# Tuning a nanobody against a response regulator domain

The target is a response regulatory domain-containing protein, and the sequence shown may be just one domain of it. The nanobody's site spans a helix near the target's N-terminus, where hydrophobic and acidic side chains mix, and a neighbouring loop.

Target sequence: MRKILAVDDDKDILEVLQFILEDSGYQVDTLSDGHQLFECLNNSLPDLILMDIMLNGLDGRDLCKNVKLNIKTHSIPVIMISASHTISDVLKQDCAPDDFLAKPFDINILLNKIQRQFAA

Starting nanobody (VHH): QVQLQESGGGLVQPGGSLRLSCIASGRTSSLGVMGWFRQVPGKERTFVSGINLGSDGTYYVNSVKGRFTISRDRAKNTVYLQMNSLKPEDTAVYYCAALDGREWTLYWGQGTQVTVSS

Structure prediction before any mutation:
């Protein structure tokens, strides 16, 4: 069973997302405080990270960069969720995410992008 | 902007049934999921059940599986929660929620009280 770590500062969004992804056959961990990302990763490595770019007090792009620079975590696929006007900046950044999901989106598009990362 | 209006709450004896309804209006075209949360006084709101508006896939927390059924009427932009075999533990304010994929945010109804008295 593949494990997904979902990172978003809205706990209600995380709960909805957890149930959607568990219904799709994934194990899901959630993290509402992005400052604790690397503590979480040191305890357990997911098979994929979903991360909102706008995290309270933090920028998810910086967290993604740090995931990709760390030898223990750099191979974990990262999908960033963001407003569409930031897509170019995210794709050009050093250590860019593996995929990007622009708002607005259908939840089925999110599920397809996750499946694609695991099927590669 | 999306507006959600719940109805169907009330007082029922243990073992009884209620059907909640939630009508979505406004800019509903970007909604991807609708569902129900509940809140017991003094506790955080928790998810109960949801339906994926694209695939019609449904989800339930373990405590309600087999007792609650979520469904929808696409023509009426309405989601239903059929609640059977109700227990006192199901007593809560039930909130309809809708996930707007455009803003990646939840819209909320005002809540409907469900009371299961022993």
């Amino acid at each position: 069973m593949r494990k997904i770590l979902a990172v978003d500062d809205d706990k209600d969004i995380l709960e909805v997302l957890q149930f959607i992804l568990e219904d799709s056959g994934y194990q899901v961990d959630t993290l509402s405080d992005g400052h604790q990302l690397f503590e979480c990763l040191n305890n357990s490595l997911p098979d994929l990270i979903l991360m909102d770019i706008m995290l309270n007090g933090l920028d998810g792009r910086d967290l993604c960069k740090n995931v990709k620079l760390n030898i223990k975590t750099h191979s974990i696929p990262v999908i960033m969720i963001s407003a569409s006007h930031t897509i170019s900046d995210v794709l050009k950044q050093d250590c860019a995410p593996d995929d990007f999901l622009a708002k607005p989106f259908d939840i089925n598009i999110l599920l397809n992008k996750i499946q694609r990362q695991f099927a590669a | 902007q999306v507006q959600l209006q719940e109805s169907g709450g009330g007082l029922v004896q243990p073992g009884g049934s209620l059907r909640l309804s939630c009508i979505a209006s406004g800019r509903t075209s970007s909604l991807g999921v609708m569902g129900w949360f509940r809140q017991v006084p003094g506790k955080e709101r928790t998810f109960v059940s949801g339906i994926n508006l694209g695939s019609d896939g449904t989800y339930y927390v373990n405590s309600v599986k087999g007792r609650f059924t979520i469904s929808r009427d696409r023509a009426k932009n309405t989601v239903y929660l059929q609640m059977n075999s109700l227990k006192p533990e199901d007593t809560a304010v039930y909130y309809c929620a809708a996930l707007d994929g455009r803003e990646w945010t939840l819209y909320w109804g005002q809540g409907t009280q469900v009371t299961v008295s022993s």

Numbering runs sequentially along each chain, without an antibody scheme. All structures and binding outcomes here are computational estimates, and none has been measured.

At the start, the binder's framework residues Phe37, Arg45, Phe47 and Trp108 meet the helix around target Asp12, Glu15, Val16 and Phe19. CDR3 touches both the helix and the loop at target Lys103, Pro104 and Phe105. Each trial modifies the best design so far and is compared with it.

## Trial 1: S29F and W104L

S29F with W104L comes out about level in the prediction. CDR1 position 29 makes no lasting contact either way. In CDR3, the smaller Leu104 keeps tryptophan's contacts with target Ile13, Lys103 and Phe105 but loses Leu17, while binder Gly101 loses its backbone hydrogen bond to Phe105. The large ring appears dispensable. Neither swap is kept.

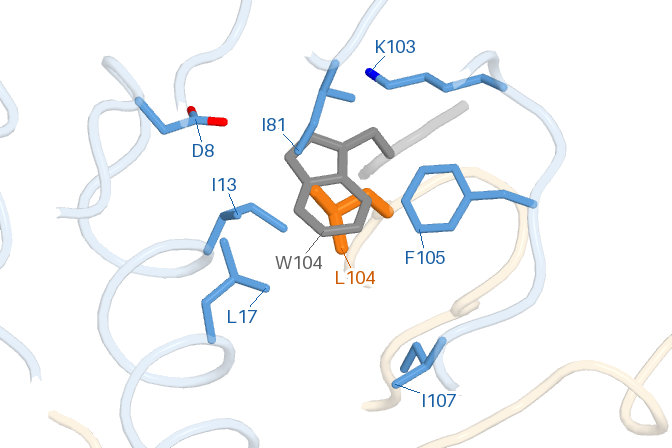
W104L near target Ile13, Leu17 and Phe105, with the old side chain gray, the new one orange and target residues blue. The close-ups each come from a single predicted structure, whose polar contacts are dashed; the text counts only contacts that most of the models share.

## Trial 2: R102F and L106H

Together, R102F and L106H underperform badly in silico, yielding no reliable binding arrangement. Both lie in CDR3, where Arg102 rests on target Pro104, and Leu106 on target Asp12, Ile13 and Val16. Polar histidine may suit that largely hydrophobic patch poorly, though either swap could be responsible. Both are dropped.

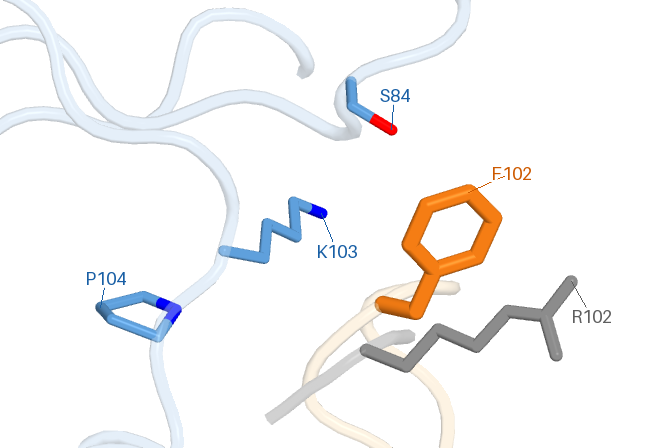
R102F beside target Ser84, Lys103 and Pro104.

## Trial 3: R102L and L106Q

R102L plus L106Q falls far behind in the prediction, again without a trustworthy placement. Glutamine brings a polar amide to the patch at target Ile13 and Val16, while leucine removes the charge beside target Pro104. The effects cannot be separated, and the starting design stays.

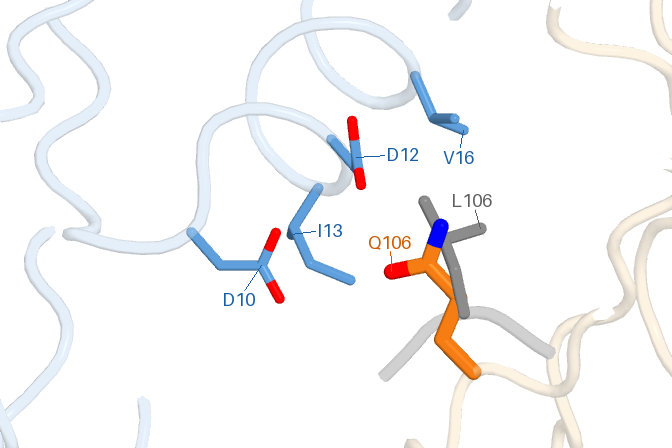
L106Q with target Asp12, Ile13 and Val16.

## Trial 4: N52G and L106Y

The N52G and L106Y variant is predicted to bind much more weakly, and its position on the target is uncertain. Asn52 in CDR2 has no persistent contact to lose, although glycine could loosen the loop. Tyrosine may be too bulky for the space Leu106 fills against the target helix. The pair is discarded.

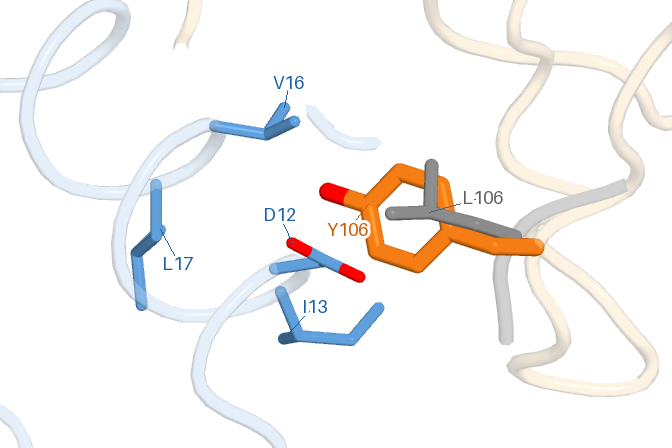
L106Y near target Asp12, Ile13 and Val16, with the variant overlaid on the earlier design's pose.

## Trial 5: T58N and Y59H

T58N and Y59H leave predicted binding essentially unchanged. In CDR2, position 58 only grazes target Asp23 before and after. His59 still lies against target Phe19 but lacks tyrosine's hydrogen bond to target Glu22, suggesting that the ring contact matters more. Neither swap is retained.

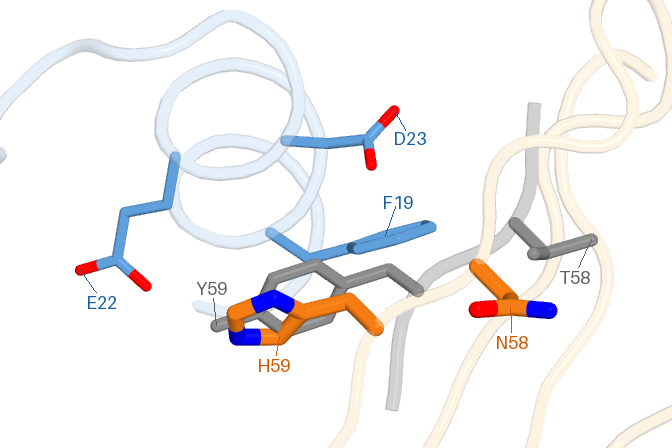
Y59H and T58N with target Phe19, Glu22 and Asp23.

## Trial 6: N52R and W104L

N52R combined with W104L comes out far ahead in the prediction. Where asparagine had no stable contact, Arg52 lies against target Phe19 and Asp23, forms a salt bridge with Asp23 and hydrogen-bonds to Ser24. A long, positive side chain suits this acidic end of the helix.

Leu104 gives up target Ile13, Leu17 and Lys103, keeps Phe105 and reaches Ile81. Binder Glu103 gains a backbone hydrogen bond to target Lys103 and contact with Pro104, while Gly101 loses its bond to Phe105. The level result with W104L in trial 1 points toward the arginine, though neither swap is tested alone. Both carry forward.

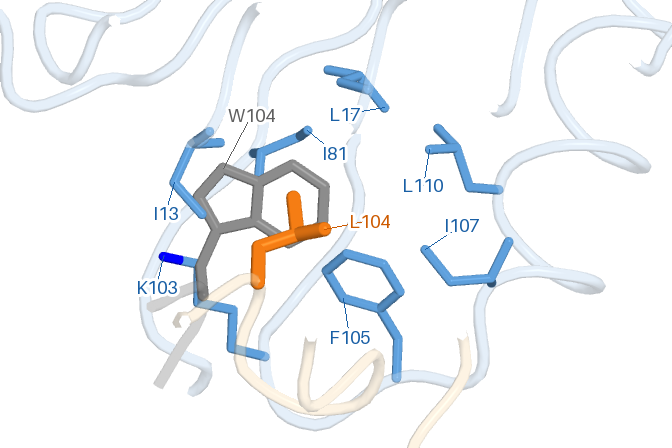
W104L among target Ile13, Ile81, Lys103 and Phe105.

## Trial 7: G57S and L99F

With G57S and L99F, the nanobody is predicted to bind more tightly. Glycine scarcely reaches the target, whereas Ser57 in CDR2 hydrogen-bonds to target Asp23. In CDR3, Phe99 extends leucine's contact with target Val16 to Ile13 and Ile20, and Leu104 regains target Lys103. Both the polar match and the broader hydrophobic cover could contribute. This becomes the best design so far.

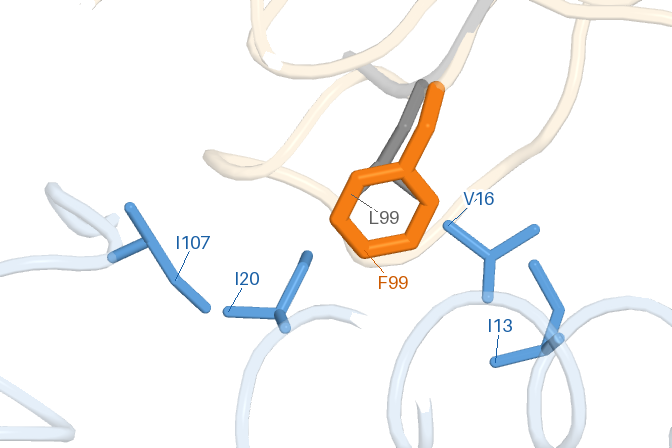
L99F with target Ile13, Val16 and Ile20.

## Trial 8: I51L and S57P

The swaps I51L and S57P are expected to hurt. CDR2 position 51 only brushes target Phe19 in either form. Pro57 touches target Asp23 but cannot donate serine's hydrogen bond, and Arg52 loses its close packing against that aspartate. A poorer fit around Asp23 is a plausible cause, and the pair is dropped.

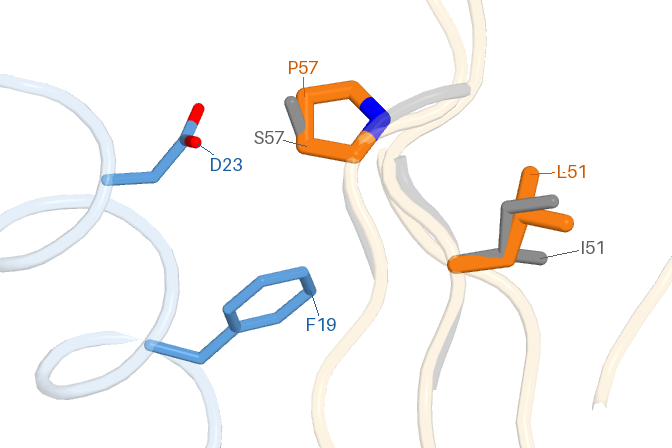
S57P and I51L with target Phe19 and Asp23.

## Trial 9: S57I and Y59V

S57I with Y59V is predicted to destabilize the complex severely, leaving no dependable model of it. Isoleucine has no hydroxyl to offer target Asp23, and valine removes the ring lying on target Phe19. Either loss could matter, and neither swap survives.

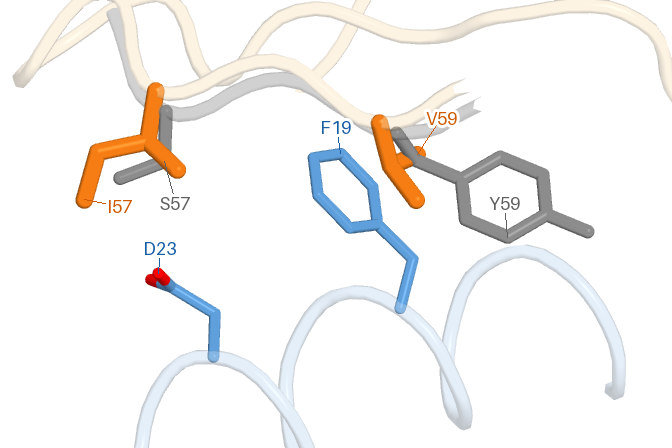
S57I and Y59V near target Phe19 and Asp23.

## Trial 10: F99L and R102D

F99L and R102D perform about the same as the best design so far in silico. Leu99 retreats to target Val16 alone, and Leu104 loses target Lys103. Asp102 stops packing against target Phe105 but keeps arginine's Pro104 contact and the backbone hydrogen bond to Phe105 that it has by this stage. Positive charge seems unnecessary here. The design is left as it was.

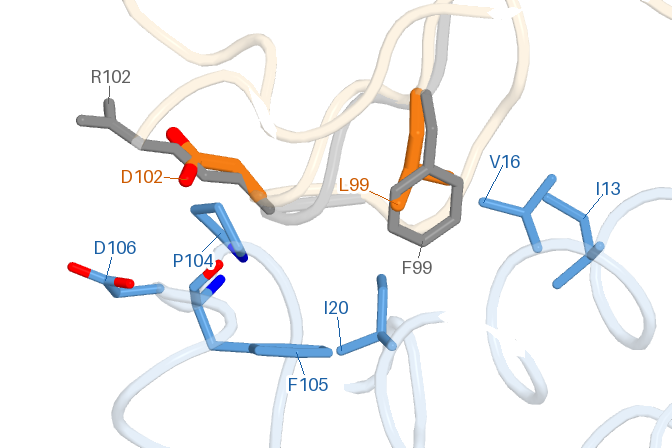
R102D and F99L with target Val16, Ile20, Pro104 and Phe105.

## Trial 11: G50L and Y59I

G50L paired with Y59I comes out far behind in the prediction. In CDR2, Leu50 presses on target Phe19, which glycine hardly touches, and Ile59 contacts target Glu15 as well as Phe19. However, the nanobody binds in a different orientation, so these added contacts may reflect crowding around Phe19. Both swaps are rejected.

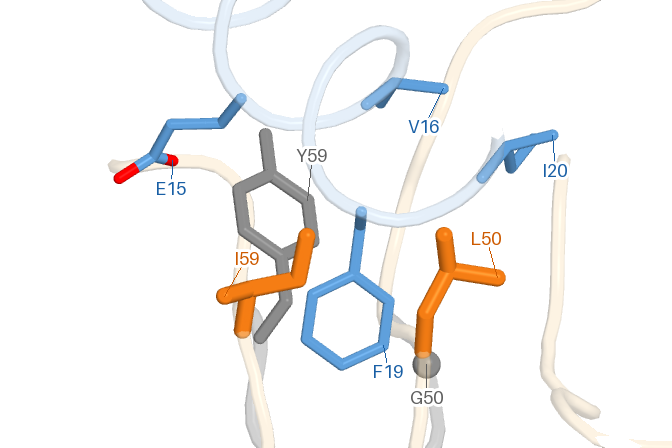
Y59I and G50L near target Glu15 and Phe19, with the old binder overlaid on the new pose.

## Trial 12: R52Q and Y59S

The R52Q and Y59S variant underperforms in silico. Both new residues still touch target Phe19, but neutral Gln52 trades the salt bridge to target Asp23 for a hydrogen bond. Framework Phe37 and Phe47 lose target Val16, and Phe47 loses its backbone hydrogen bond to Glu15. Removing the charge and the ring together may loosen the fit along the helix. Arg52 and Tyr59 stay.

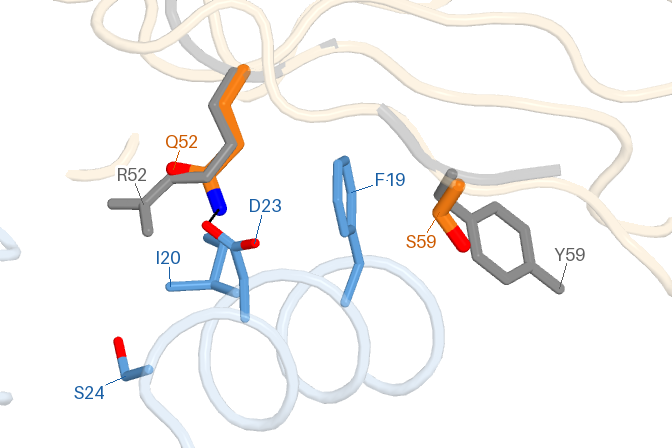
R52Q and Y59S with target Phe19, Asp23 and Ser24.

## Trial 13: F99I and R102H

F99I plus R102H is predicted to bind far more weakly. Ile99 contacts only target Val16, and His102 keeps the backbone bond to target Phe105 without packing against Pro104 or Phe105. Leu104 exchanges target Ile81 for Ile13, while Gly101 gains a backbone bond to target Ile107. Since Leu99 is tolerated with equally limited reach, the lost Pro104 contact or CDR3's rearrangement may matter more. Neither swap is kept.

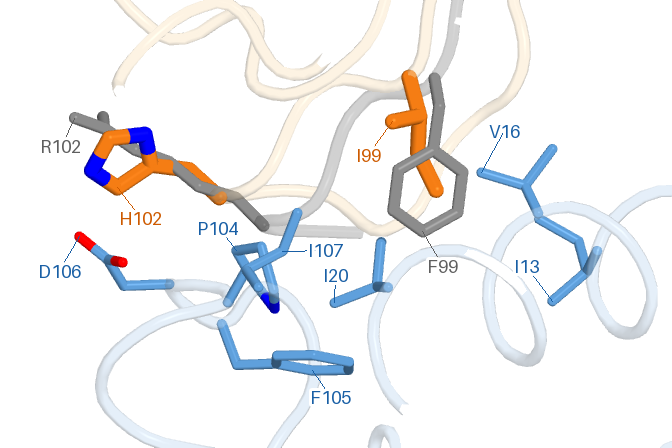
R102H and F99I with target Val16, Pro104, Phe105 and Ile107.

## Trial 14: V33L and L104R

V33L and L104R are expected to hurt greatly, and no credible bound arrangement emerges. Val33 in CDR1 sits against target Val16, Phe19 and Ile20, where leucine may be too large. Arg104 would bring a positive charge to target Ile81 and Phe105, close to the like-charged Lys103. The pair is discarded.

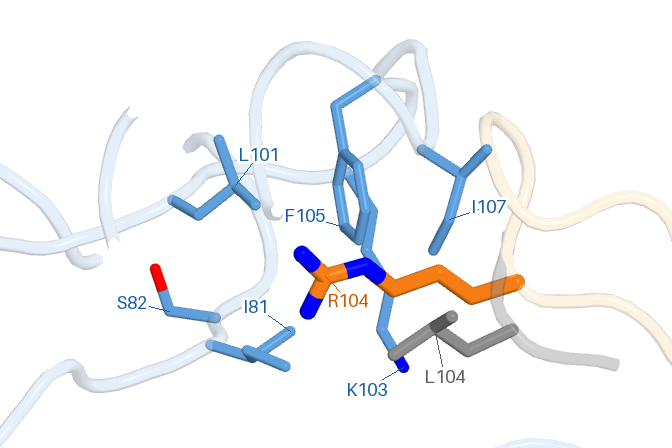
L104R near target Ile81, Lys103 and Phe105, with the variant overlaid on the earlier design's pose.

## Trial 15: E103Q and L106S

E103Q with L106S underperforms heavily in silico, with no convincing docking. Gln103 removes a negative charge beside target Pro104, and small, polar Ser106 would cover little of target Ile13 and Val16. Every replacement of Leu106 so far accompanies a large predicted loss, which suggests leucine fits closely, though each has a partner swap. Both swaps are dropped.

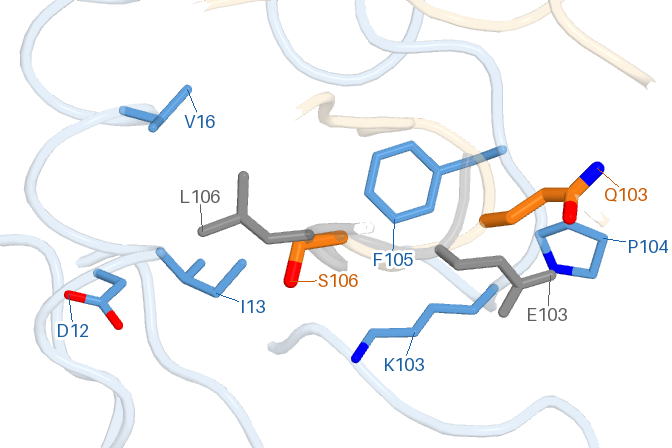
L106S and E103Q near target Ile13, Val16 and Pro104, with the variant overlaid on the earlier design's pose.

## Trial 16: V33I and T58D

Combining V33I and T58D is predicted to destabilize the complex substantially. Ile33 keeps target Phe19 and Ile20 but loses Val16. Binder Phe47 also loses Val16, and Arg52 no longer packs against target Asp23. Position 58 still only skims target Phe19. The extra carbon may act as a wedge, or the new charge may be unwelcome near the acidic helix. Neither is retained.

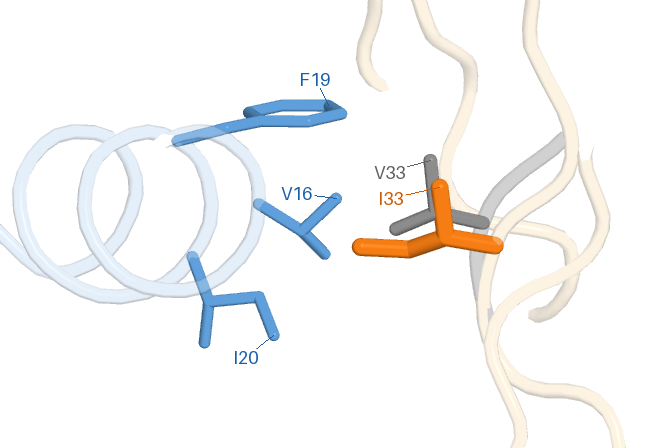
V33I with target Val16, Phe19 and Ile20.

## Trial 17: I51L and L104M

I51L and L104M make no appreciable difference to the prediction. Position 51 stays at the fringe of target Phe19. Met104 keeps target Ile81 and Phe105 while losing Lys103, consistent with a spot that accepts several hydrophobic shapes. The best design so far stands.

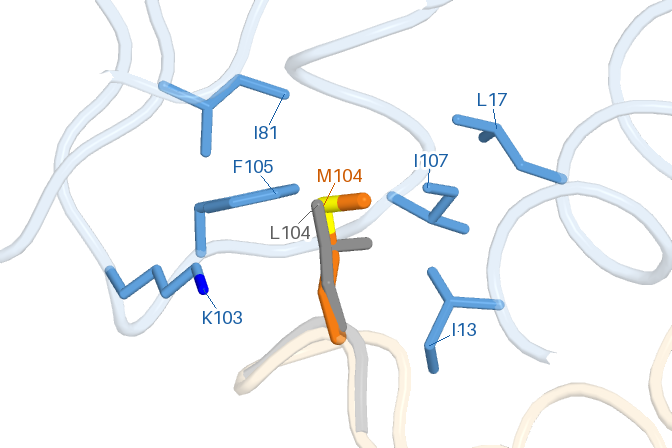
L104M among target Ile81, Lys103 and Phe105.

## Trial 18: E103K and T105G

The E103K and T105G pair comes out behind in the prediction. The binder's new Lys103 loses glutamate's contact with target Pro104 and only grazes the target's own Lys103, possibly through charge repulsion. Binder position 105 hardly meets target Ile13 either way, but glycine could make CDR3 floppier. Both swaps are set aside.

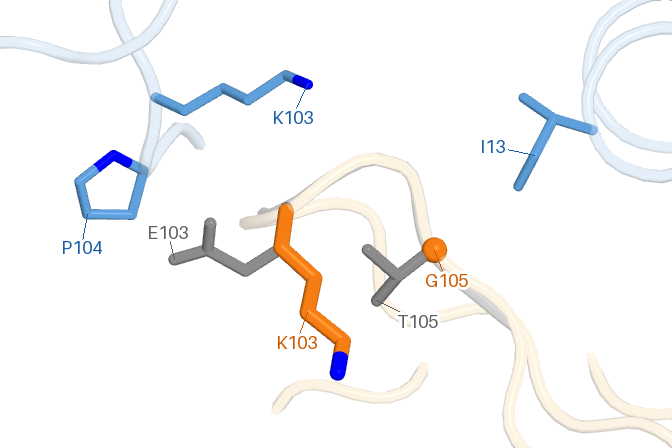
E103K and T105G with target Ile13, Lys103 and Pro104.

## Trial 19: G32L and I51W

G32L with I51W outperforms the best design so far in silico. Leu32 in CDR1 reaches hydrophobic target Ile20 and Ile107, where glycine has no regular contact. Trp51 still only brushes target Phe19, so its contacts explain little. Nearby, Arg52 gains a hydrogen bond to the target's Ile20 backbone, and binder Ser55 gains one to Asp23. Phe99 loses target Ile13, and Leu106 loses Val16. New packing and a reshaped CDR2 could both contribute, and both swaps are kept.

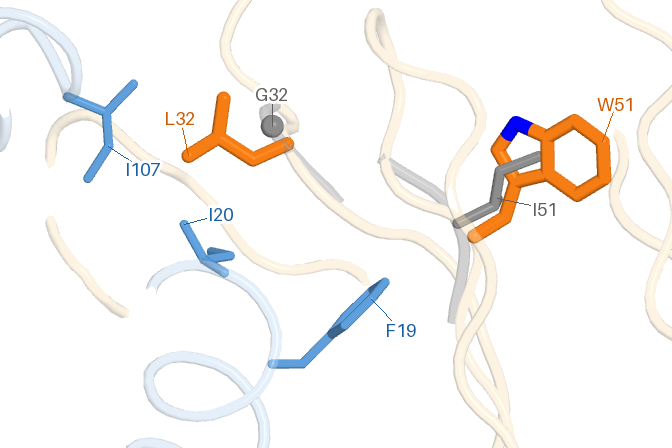
G32L and I51W with target Phe19, Ile20 and Ile107.

## The final design

The best design overall carries G32L, I51W, N52R, G57S, L99F and W104L. It is predicted to bind much more tightly than the start, with a confidently modelled interface.

Final sequence: QVQLQESGGGLVQPGGSLRLSCIASGRTSSLLVMGWFRQVPGKERTFVSGWRLGSDSTYYVNSVKGRFTISRDRAKNTVYLQMNSLKPEDTAVYYCAAFDGRELTLYWGQGTQVTVSS

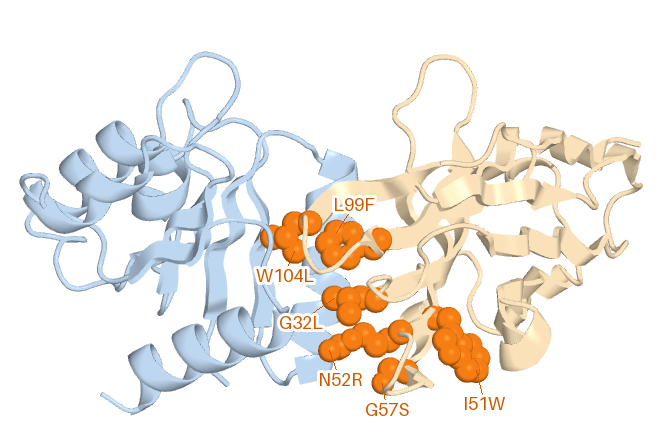
The final complex, with the target pale blue, the binder pale orange and side chains that differ from the start shown as orange spheres.

## What this target wants from a binder

Because the swaps come in pairs, preferences at single positions are inferences. The predictions favor closely fitted hydrophobic cover over target Ile13, Val16, Phe19, Ile20 and Ile107. On the binder, that means leucine at 32 and 106, valine at 33, phenylalanine or leucine at 99, and a ring at 59. Binder position 104, facing target Ile81 and Phe105, accepts leucine or methionine.

Around this core, the predictions favor complementary polar groups. Binder Arg52, Ser55 and Ser57 converge on target Asp23, while framework Arg45 and Glu44 pair with target Asp12 and Lys11, respectively. Framework Phe37, Phe47 and Trp108, never varied, also rest on the helix. Binder residues 102 and 103 hold the target loop through backbone hydrogen bonds, with arginine or aspartate tolerated at 102 and glutamate preferred at 103.

The predictions disfavor added bulk at binder positions 33 and 50, nonpolar residues at 57, loss of the ring at 59, uncharged replacements at 102, positive charge at 103 or 104, and polar or aromatic substitutes for Leu106.